Side-chain replacements in a nanobody modelled against a Novacetimonas restriction endonuclease

The target was a restriction endonuclease from Novacetimonas, or possibly one domain of it, with the sequence: MGEKRKQTSSKTEVHNEPAIEVKSNKVTLTVLNDTIRKKESVGAELIAIVSTQGFTKPAREEAKKRNISVAVIPEAVIIEHRKDREKDKK

The starting nanobody, numbered sequentially along its chain, was: QVQLVEYGGGSVQAGGYLRLSCVASGSIGYLIATGWYRQAPGKERELVASIESNGRTDYADSVKGRFTISRDNAKNTVYLQMNSLKPEDTAVYYCAALYLSGGIRAYWGQGTQVTVSS

Predicted starting complex, target first:
Amino acid sequence: MGEKRKQTSSKTEVHNEPAIEVKSNKVTLTVLNDTIRKKESVGAELIAIVSTQGFTKPAREEAKKRNISVAVIPEAVIIEHRKDREKDKK
Amino acid sequence: QVQLVEYGGGSVQAGGYLRLSCVASGSIGYLIATGWYRQAPGKERELVASIESNGRTDYADSVKGRFTISRDNAKNTVYLQMNSLKPEDTAVYYCAALYLSGGIRAYWGQGTQVTVSS
């Protein structure tokens, strides 16, 4: 966390483990909140979420309030990256 | 590997201005977005401004109308123009960038101190 060392009785080993999530769908407020909950449940902090389909205005506003970076990446870029990874696995 | 270095921090009186630079070096993939964060003592890190590869910008409500983020692709540099500075803007400012290279990864600069006095 950005706050200097929280001395608690339950300090986790991953308290500075940033999480980045990639979505192939449009990110709505519901999708954003679900993503935040899932990362929190495993002790991670969502710091960025990237979508190929964009974000609704409410989702962008909520991410901003939570200090989560949002970005759109063209689907073609993701597809080309996946093809390269599959080729490397052979 | 990408390295980010912040420049332009310093001390200024309230009502003044500063311009921060975040210079990226290295070449490891597709740039997705760059952003400025700040952290004041005893406070959580907050997102101040962001610029996506497509040029979309966004700002924290506390800095809207006063701060402007921009990018110079030829210089691999992202700027934060900070006008009408207030003591509440005092913080260490960090730049961060997201790149696609084998996966999406975040890179952070070391930070630059901005101090705004009354």

All structures and binding changes described here were predicted by computer rather than measured.

The first variant carried E52L in CDR2, and its predicted affinity fell far below that of the starting design. The binder's Glu52 had formed a salt bridge with target Arg60, packed against Ala71 and hydrogen-bonded to the backbone of Val72. Leucine can make neither polar interaction, which probably explains why no reliable binding pose emerged. Glutamate was retained.

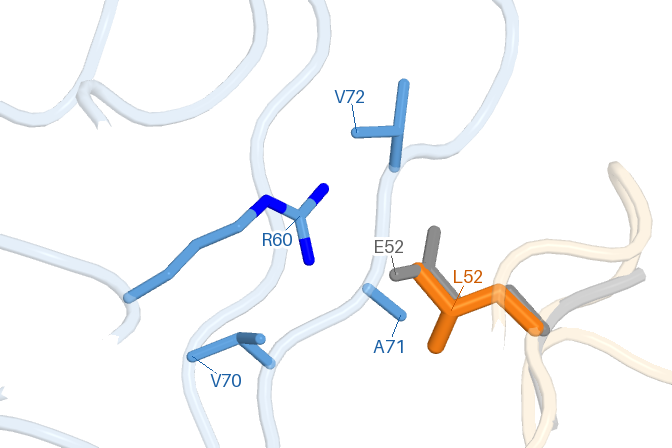
E52L laid onto the earlier design's pose, with the old side chain in gray, the new one in orange, and target Arg60, Val70, Ala71 and Val72 in blue. In every panel, a dashed line is a polar contact in that particular model; the text counts only contacts that most of the models share.

The variant combining L100G, G102Y and G103R in CDR3 was expected to bind less tightly than the starting design. The binder's Leu100 had rested on target Ile73, Val77 and His81, whereas glycine only grazed Val77. Position 102 exchanged a backbone hydrogen bond to target Arg85 for packing on Asp84, and the binder's Ile104 lost target Val22. The new Arg103 formed salt bridges with target Asp84 and Asp88, but these apparently could not offset the losses, and the set was discarded.

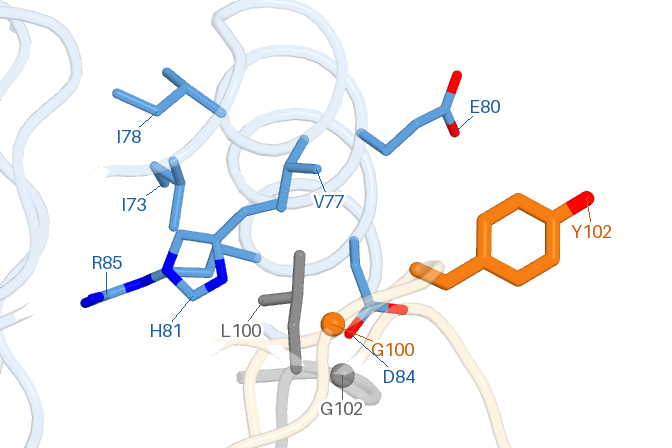
L100G and G102Y beside target Ile73, Val77, His81, Asp84 and Arg85.

Introducing Y59P into CDR2 left the predicted affinity about the same. Both tyrosine and proline hydrogen-bonded to target Lys64 through the backbone, so the side chain seemed to matter little. Tyrosine stayed.

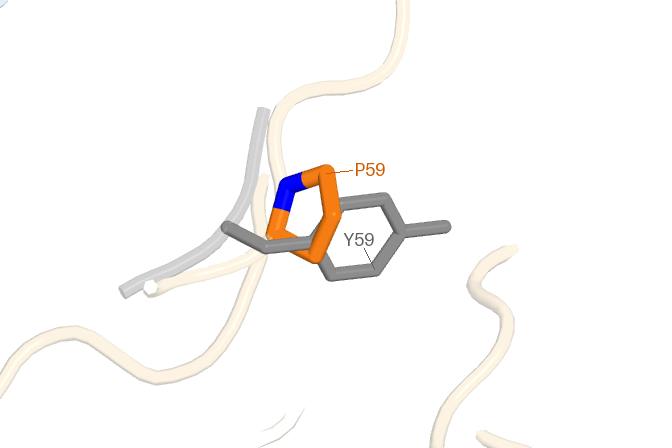
Y59P, with no target residue close enough to be drawn.

R56W, also in CDR2, made the binder stick less tightly in the model. The binder's Arg56 had packed against target Arg60 despite their like charges. Tryptophan kept the packing and removed the apparent repulsion, so the contacts did not explain the decline. Arginine was kept.

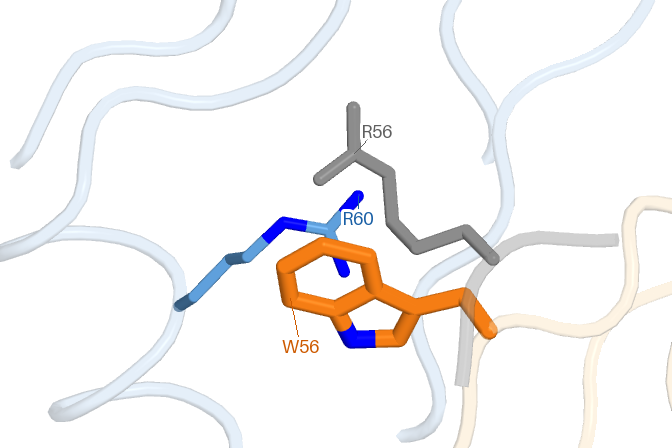
R56W next to target Arg60.

Together, Y30E in CDR1, D58N in CDR2 and A106T in CDR3 were predicted to be unfavorable for binding. The binder's Tyr30 had lain against target Ile73 and Val77, its Asp58 had paired with target Lys64, and its Ala106 had brushed target Ile20 and Ile47. The variant could not be placed with confidence and was dropped. A charge facing nonpolar residues at position 30 was a plausible cause, though it was not isolated.

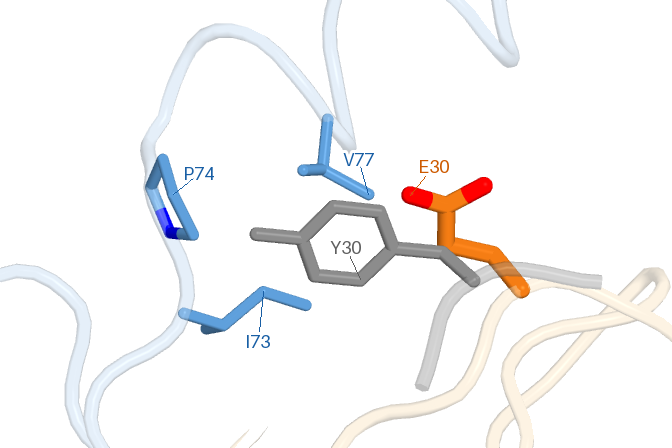
Y30E near target Ile73, Pro74 and Val77.

With E52M, the target was predicted to be held far more weakly, and the replacement was rejected. No dependable pose was found. Methionine is flexible and close to glutamate in length but lacks the carboxylate, suggesting that filling the space beside target Arg60 and Val72 was not enough.

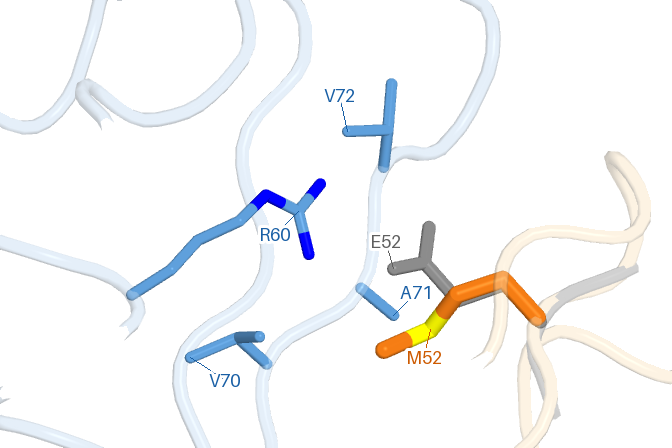
E52M laid onto the earlier design's pose, beside target Arg60, Ala71 and Val72.

For D58R, the computed affinity was sharply lower than that of the starting design. The binder's Asp58 had formed a salt bridge with target Lys64, and arginine left the pose uncertain. A long, positive side chain was probably unwelcome near target Lys64 and Arg60, and it was not adopted.

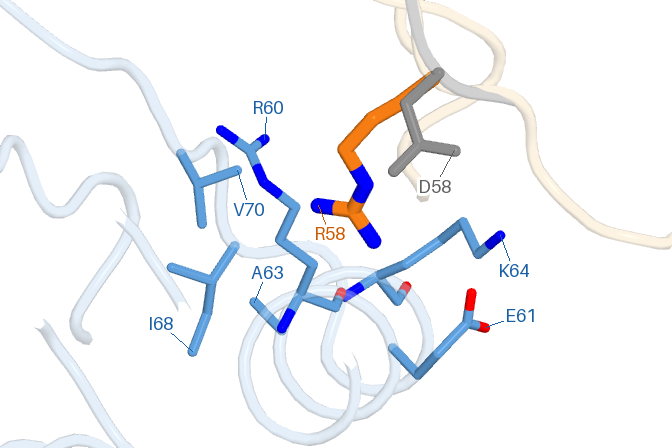
D58R laid onto the earlier design's pose, near target Arg60, Glu61 and Lys64.

The E52G, L100Q and R105K variant was expected to bind much less tightly and was set aside. It yielded no trustworthy pose. Glycine removed the binder's bonds to target Arg60 and Val72, glutamine put a polar group where leucine had met target Val77 and its neighbours, and lysine replaced an arginine that scarcely reached target Ile20. The loss of Glu52 might alone have sufficed, given the earlier single replacements.

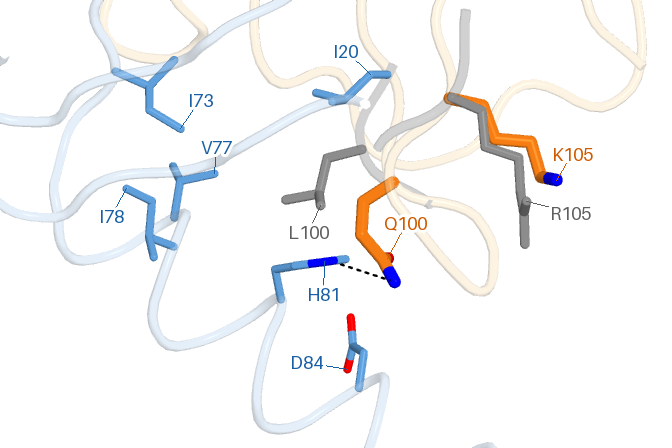
L100Q and R105K with target Ile20, Ile73, Val77 and His81.

Introducing E52F greatly lowered the predicted affinity, again leaving no credible pose. An aromatic ring could in principle stack against target Arg60, but it could supply neither the salt bridge nor the hydrogen bond to the Val72 backbone. The binder kept Glu52.

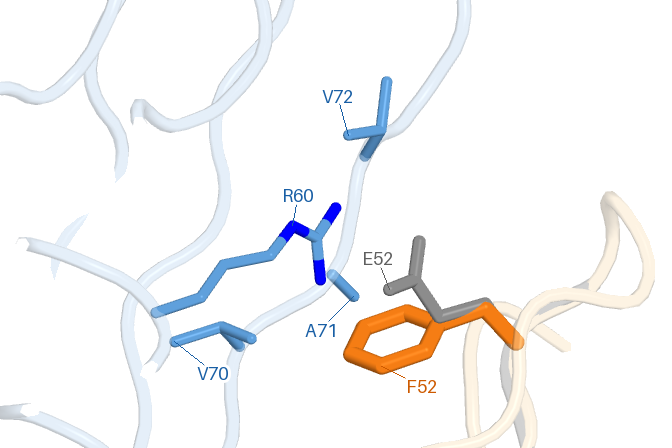
E52F laid onto the earlier design's pose, beside target Arg60, Ala71 and Val72.

With R105L in CDR3, the modelled binder stuck about as well as before. Arginine and leucine alike made only glancing contact with target Ile20, consistent with a peripheral position. The starting sequence remained the best design so far.

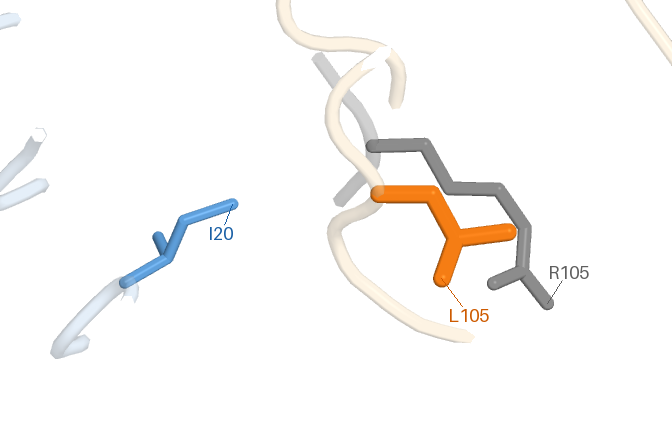
R105L near target Ile20.

D58S was predicted to be favorable for binding, and this variant became the best design so far. Serine gave up the salt bridge to target Lys64 and only just reached that residue, so the contacts did not account for the gain. The bridge was evidently dispensable, which suggested that D58R had suffered from what arginine added rather than from the loss of aspartate.

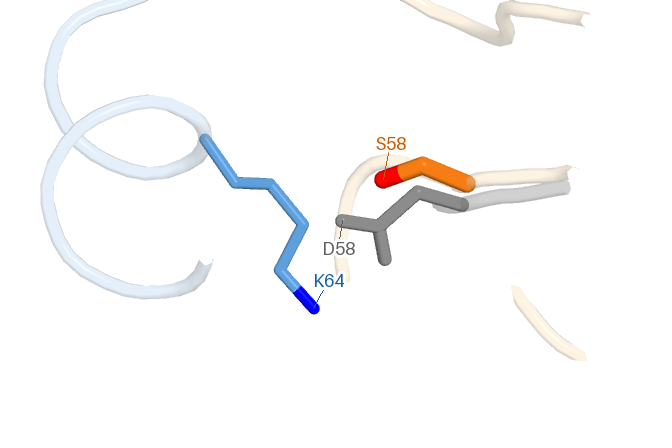
D58S near target Lys64.

With Y30W in CDR1, the target was expected to be held about as tightly as by the D58S design. Tryptophan preserved tyrosine's packing on target Ile73 and Val77 and extended it to Pro74. Either aromatic ring seemed to cover this nonpolar patch adequately, and tyrosine was left in place.

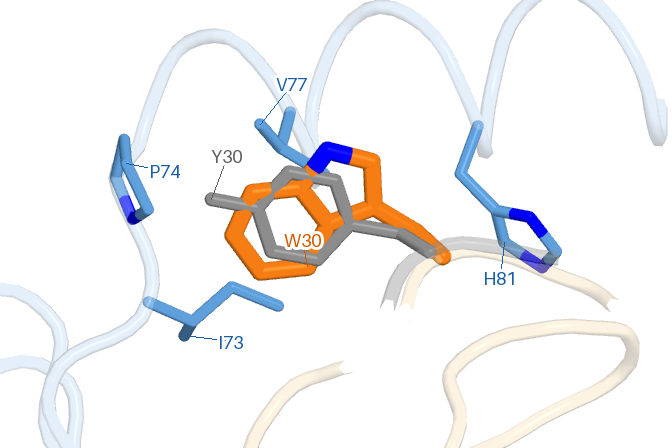
Y30W against target Ile73, Pro74 and Val77.

For G102W in CDR3, the computed affinity was neither clearly raised nor lowered. The glycine backbone had hydrogen-bonded to target Arg85, whereas tryptophan packed against Arg85 and Lys89. The binder's Ser101 gained a backbone hydrogen bond to target His81, but its Leu100 lost target Val77. Gains and losses may have cancelled, and the replacement was not carried forward.

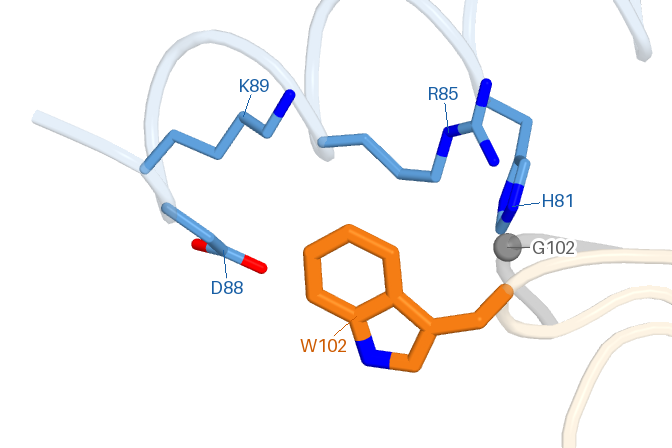
G102W with target His81, Arg85, Asp88 and Lys89.

The I32F, L100I and G102S variant was predicted to bind far less tightly than the best design so far. In CDR1, the binder's Ile32 had packed on target Val50 and Ile73. In CDR3, Leu100 had packed on target Ile73, Val77, Ile78 and His81, and Gly102 had bonded to Arg85. No convincing pose remained, and the set was rejected. Positions 32 and 100 both stayed nonpolar, so shape may have mattered, but no single replacement could be blamed.

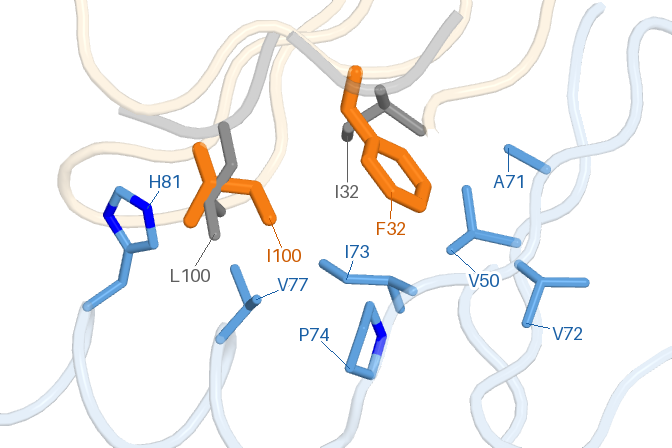
L100I and I32F among target Val50, Ile73, Val77 and His81.

Introducing A33R in CDR1 with G103S and A106R in CDR3 raised the predicted affinity, and all three were carried forward. The binder's Ala33 had hardly reached target Ala71, whereas Arg33 packed along Ser69 and Ala71 and hydrogen-bonded to Ser69 and the Val70 backbone. Arginine's length and hydrogen-bond donors plausibly suited this strand. The binder's Arg106 packed on target Ile47, where alanine had only skimmed Ile20, and position 103 made no steady contact before or after. The pose shifted, costing framework Leu47 its contacts with target Asn67 and framework Asp61 its salt bridge to target Lys64. The gain could be credited only to the set as a whole.

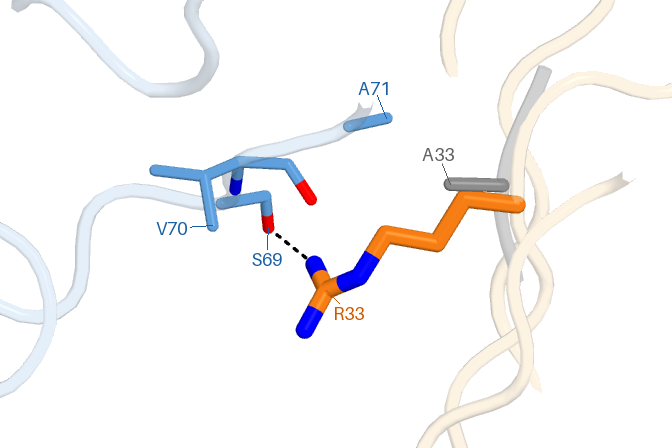
A33R alongside target Ser69, Val70 and Ala71.

Combining I32E, L100I and S103T made the binder stick far less tightly in the model. The binder's Ile32 had sat on target Val50 and Ile73 and its Leu100 on target Val77 and His81, while Ser103 had no lasting contact. The variant gave no reliable pose and was discarded. Burying a carboxylate at position 32 would be costly, although L100I, shared with an earlier weakened variant, may also have contributed.

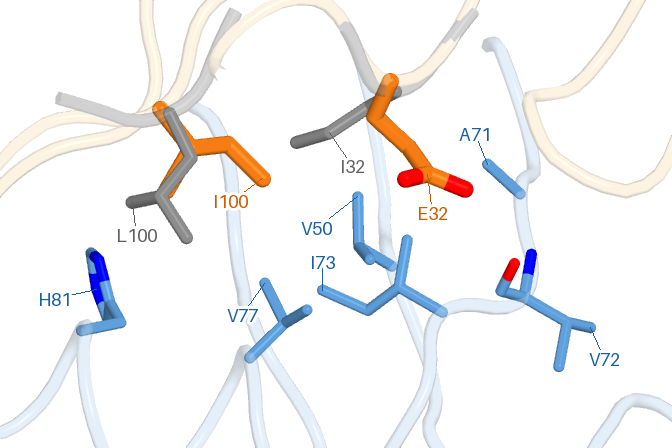
L100I and I32E laid onto the earlier design's pose, among target Val50, Ile73, Val77 and His81.

S53A in CDR2 was predicted to be favorable, and it joined the best design so far. The binder's Ser53 had lightly touched target Val72 and Ile73, and alanine made no steady contact. Removing a hydroxyl from beside nonpolar residues may have helped, but the contacts offered no clear explanation.

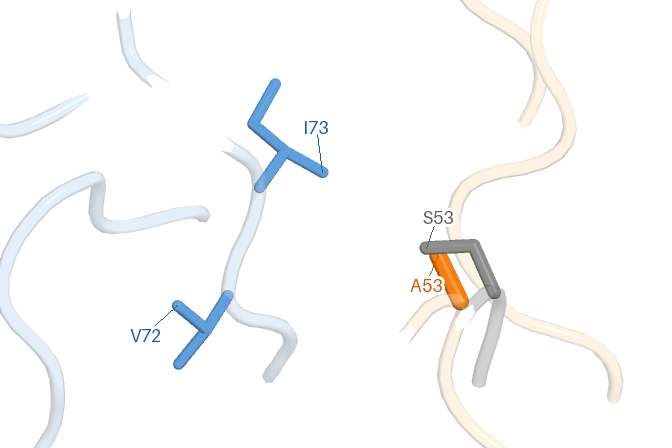
S53A near target Val72 and Ile73.

With L100Y, the target was predicted to be held much more weakly, so leucine was retained. The binder's Leu100 had packed on target Val77, Ile78 and His81, with a backbone hydrogen bond to His81. Tyrosine kept the packing and reached Ile73, but lost that bond as the pose shifted. The binder's Tyr30 gained packing on target Pro74, and its Leu47 and Gly102 gained backbone hydrogen bonds to target Asn67 and His81, respectively. These contacts did not explain so large a decline, though the larger ring may have fitted poorly against the helix.

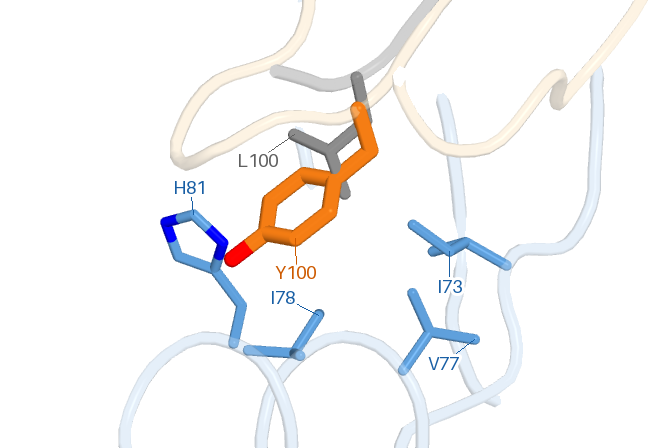
L100Y against target Ile73, Val77, Ile78 and His81.

The best design overall carried A33R, S53A, D58S, G103S and A106R. It had a confidently modelled interface and was predicted to bind far better than the starting nanobody. Its sequence was: QVQLVEYGGGSVQAGGYLRLSCVASGSIGYLIRTGWYRQAPGKERELVASIEANGRTSYADSVKGRFTISRDNAKNTVYLQMNSLKPEDTAVYYCAALYLSGSIRRYWGQGTQVTVSS

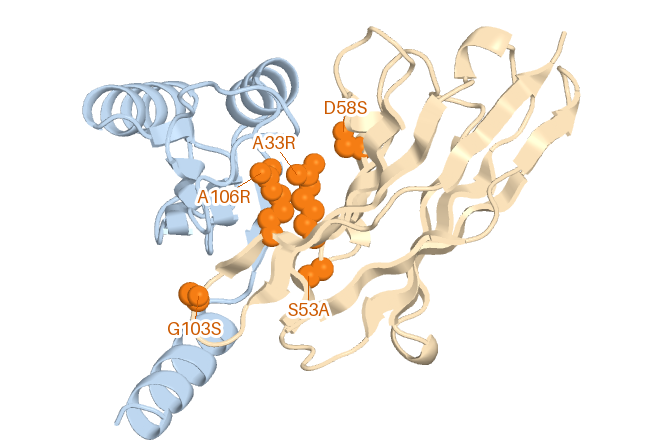
The final complex, with the target in pale blue, the binder in pale orange and the side chains that differ from the start as orange spheres.

Taken together, the predictions favored a polar anchor beside a broad nonpolar surface. The anchor was the binder's Glu52, whose carboxylate suited target Arg60 and the Val72 backbone, with Arg33 bonding to the same strand at target Ser69 and Val70. The nonpolar surface was covered by an aromatic residue at binder position 30 on target Ile73 and Val77, Ile32 on target Val50 and Ile73, and Leu100 on the helix bearing Val77, Ile78 and His81. The binder's Leu98, Ile104 and Arg106 extended this packing to target Ala48, Ile20 and Ile47. The predictions also favored small residues at binder positions 53 and 58, namely alanine and serine, and arginine over tryptophan at 56, while tolerating the single replacements at 59, 102 and 105. They argued against nonpolar residues at 52, arginine at 58 and tyrosine at 100, and, less certainly because the evidence came from combinations, against acidic residues at 30 or 32 and other departures from Leu100.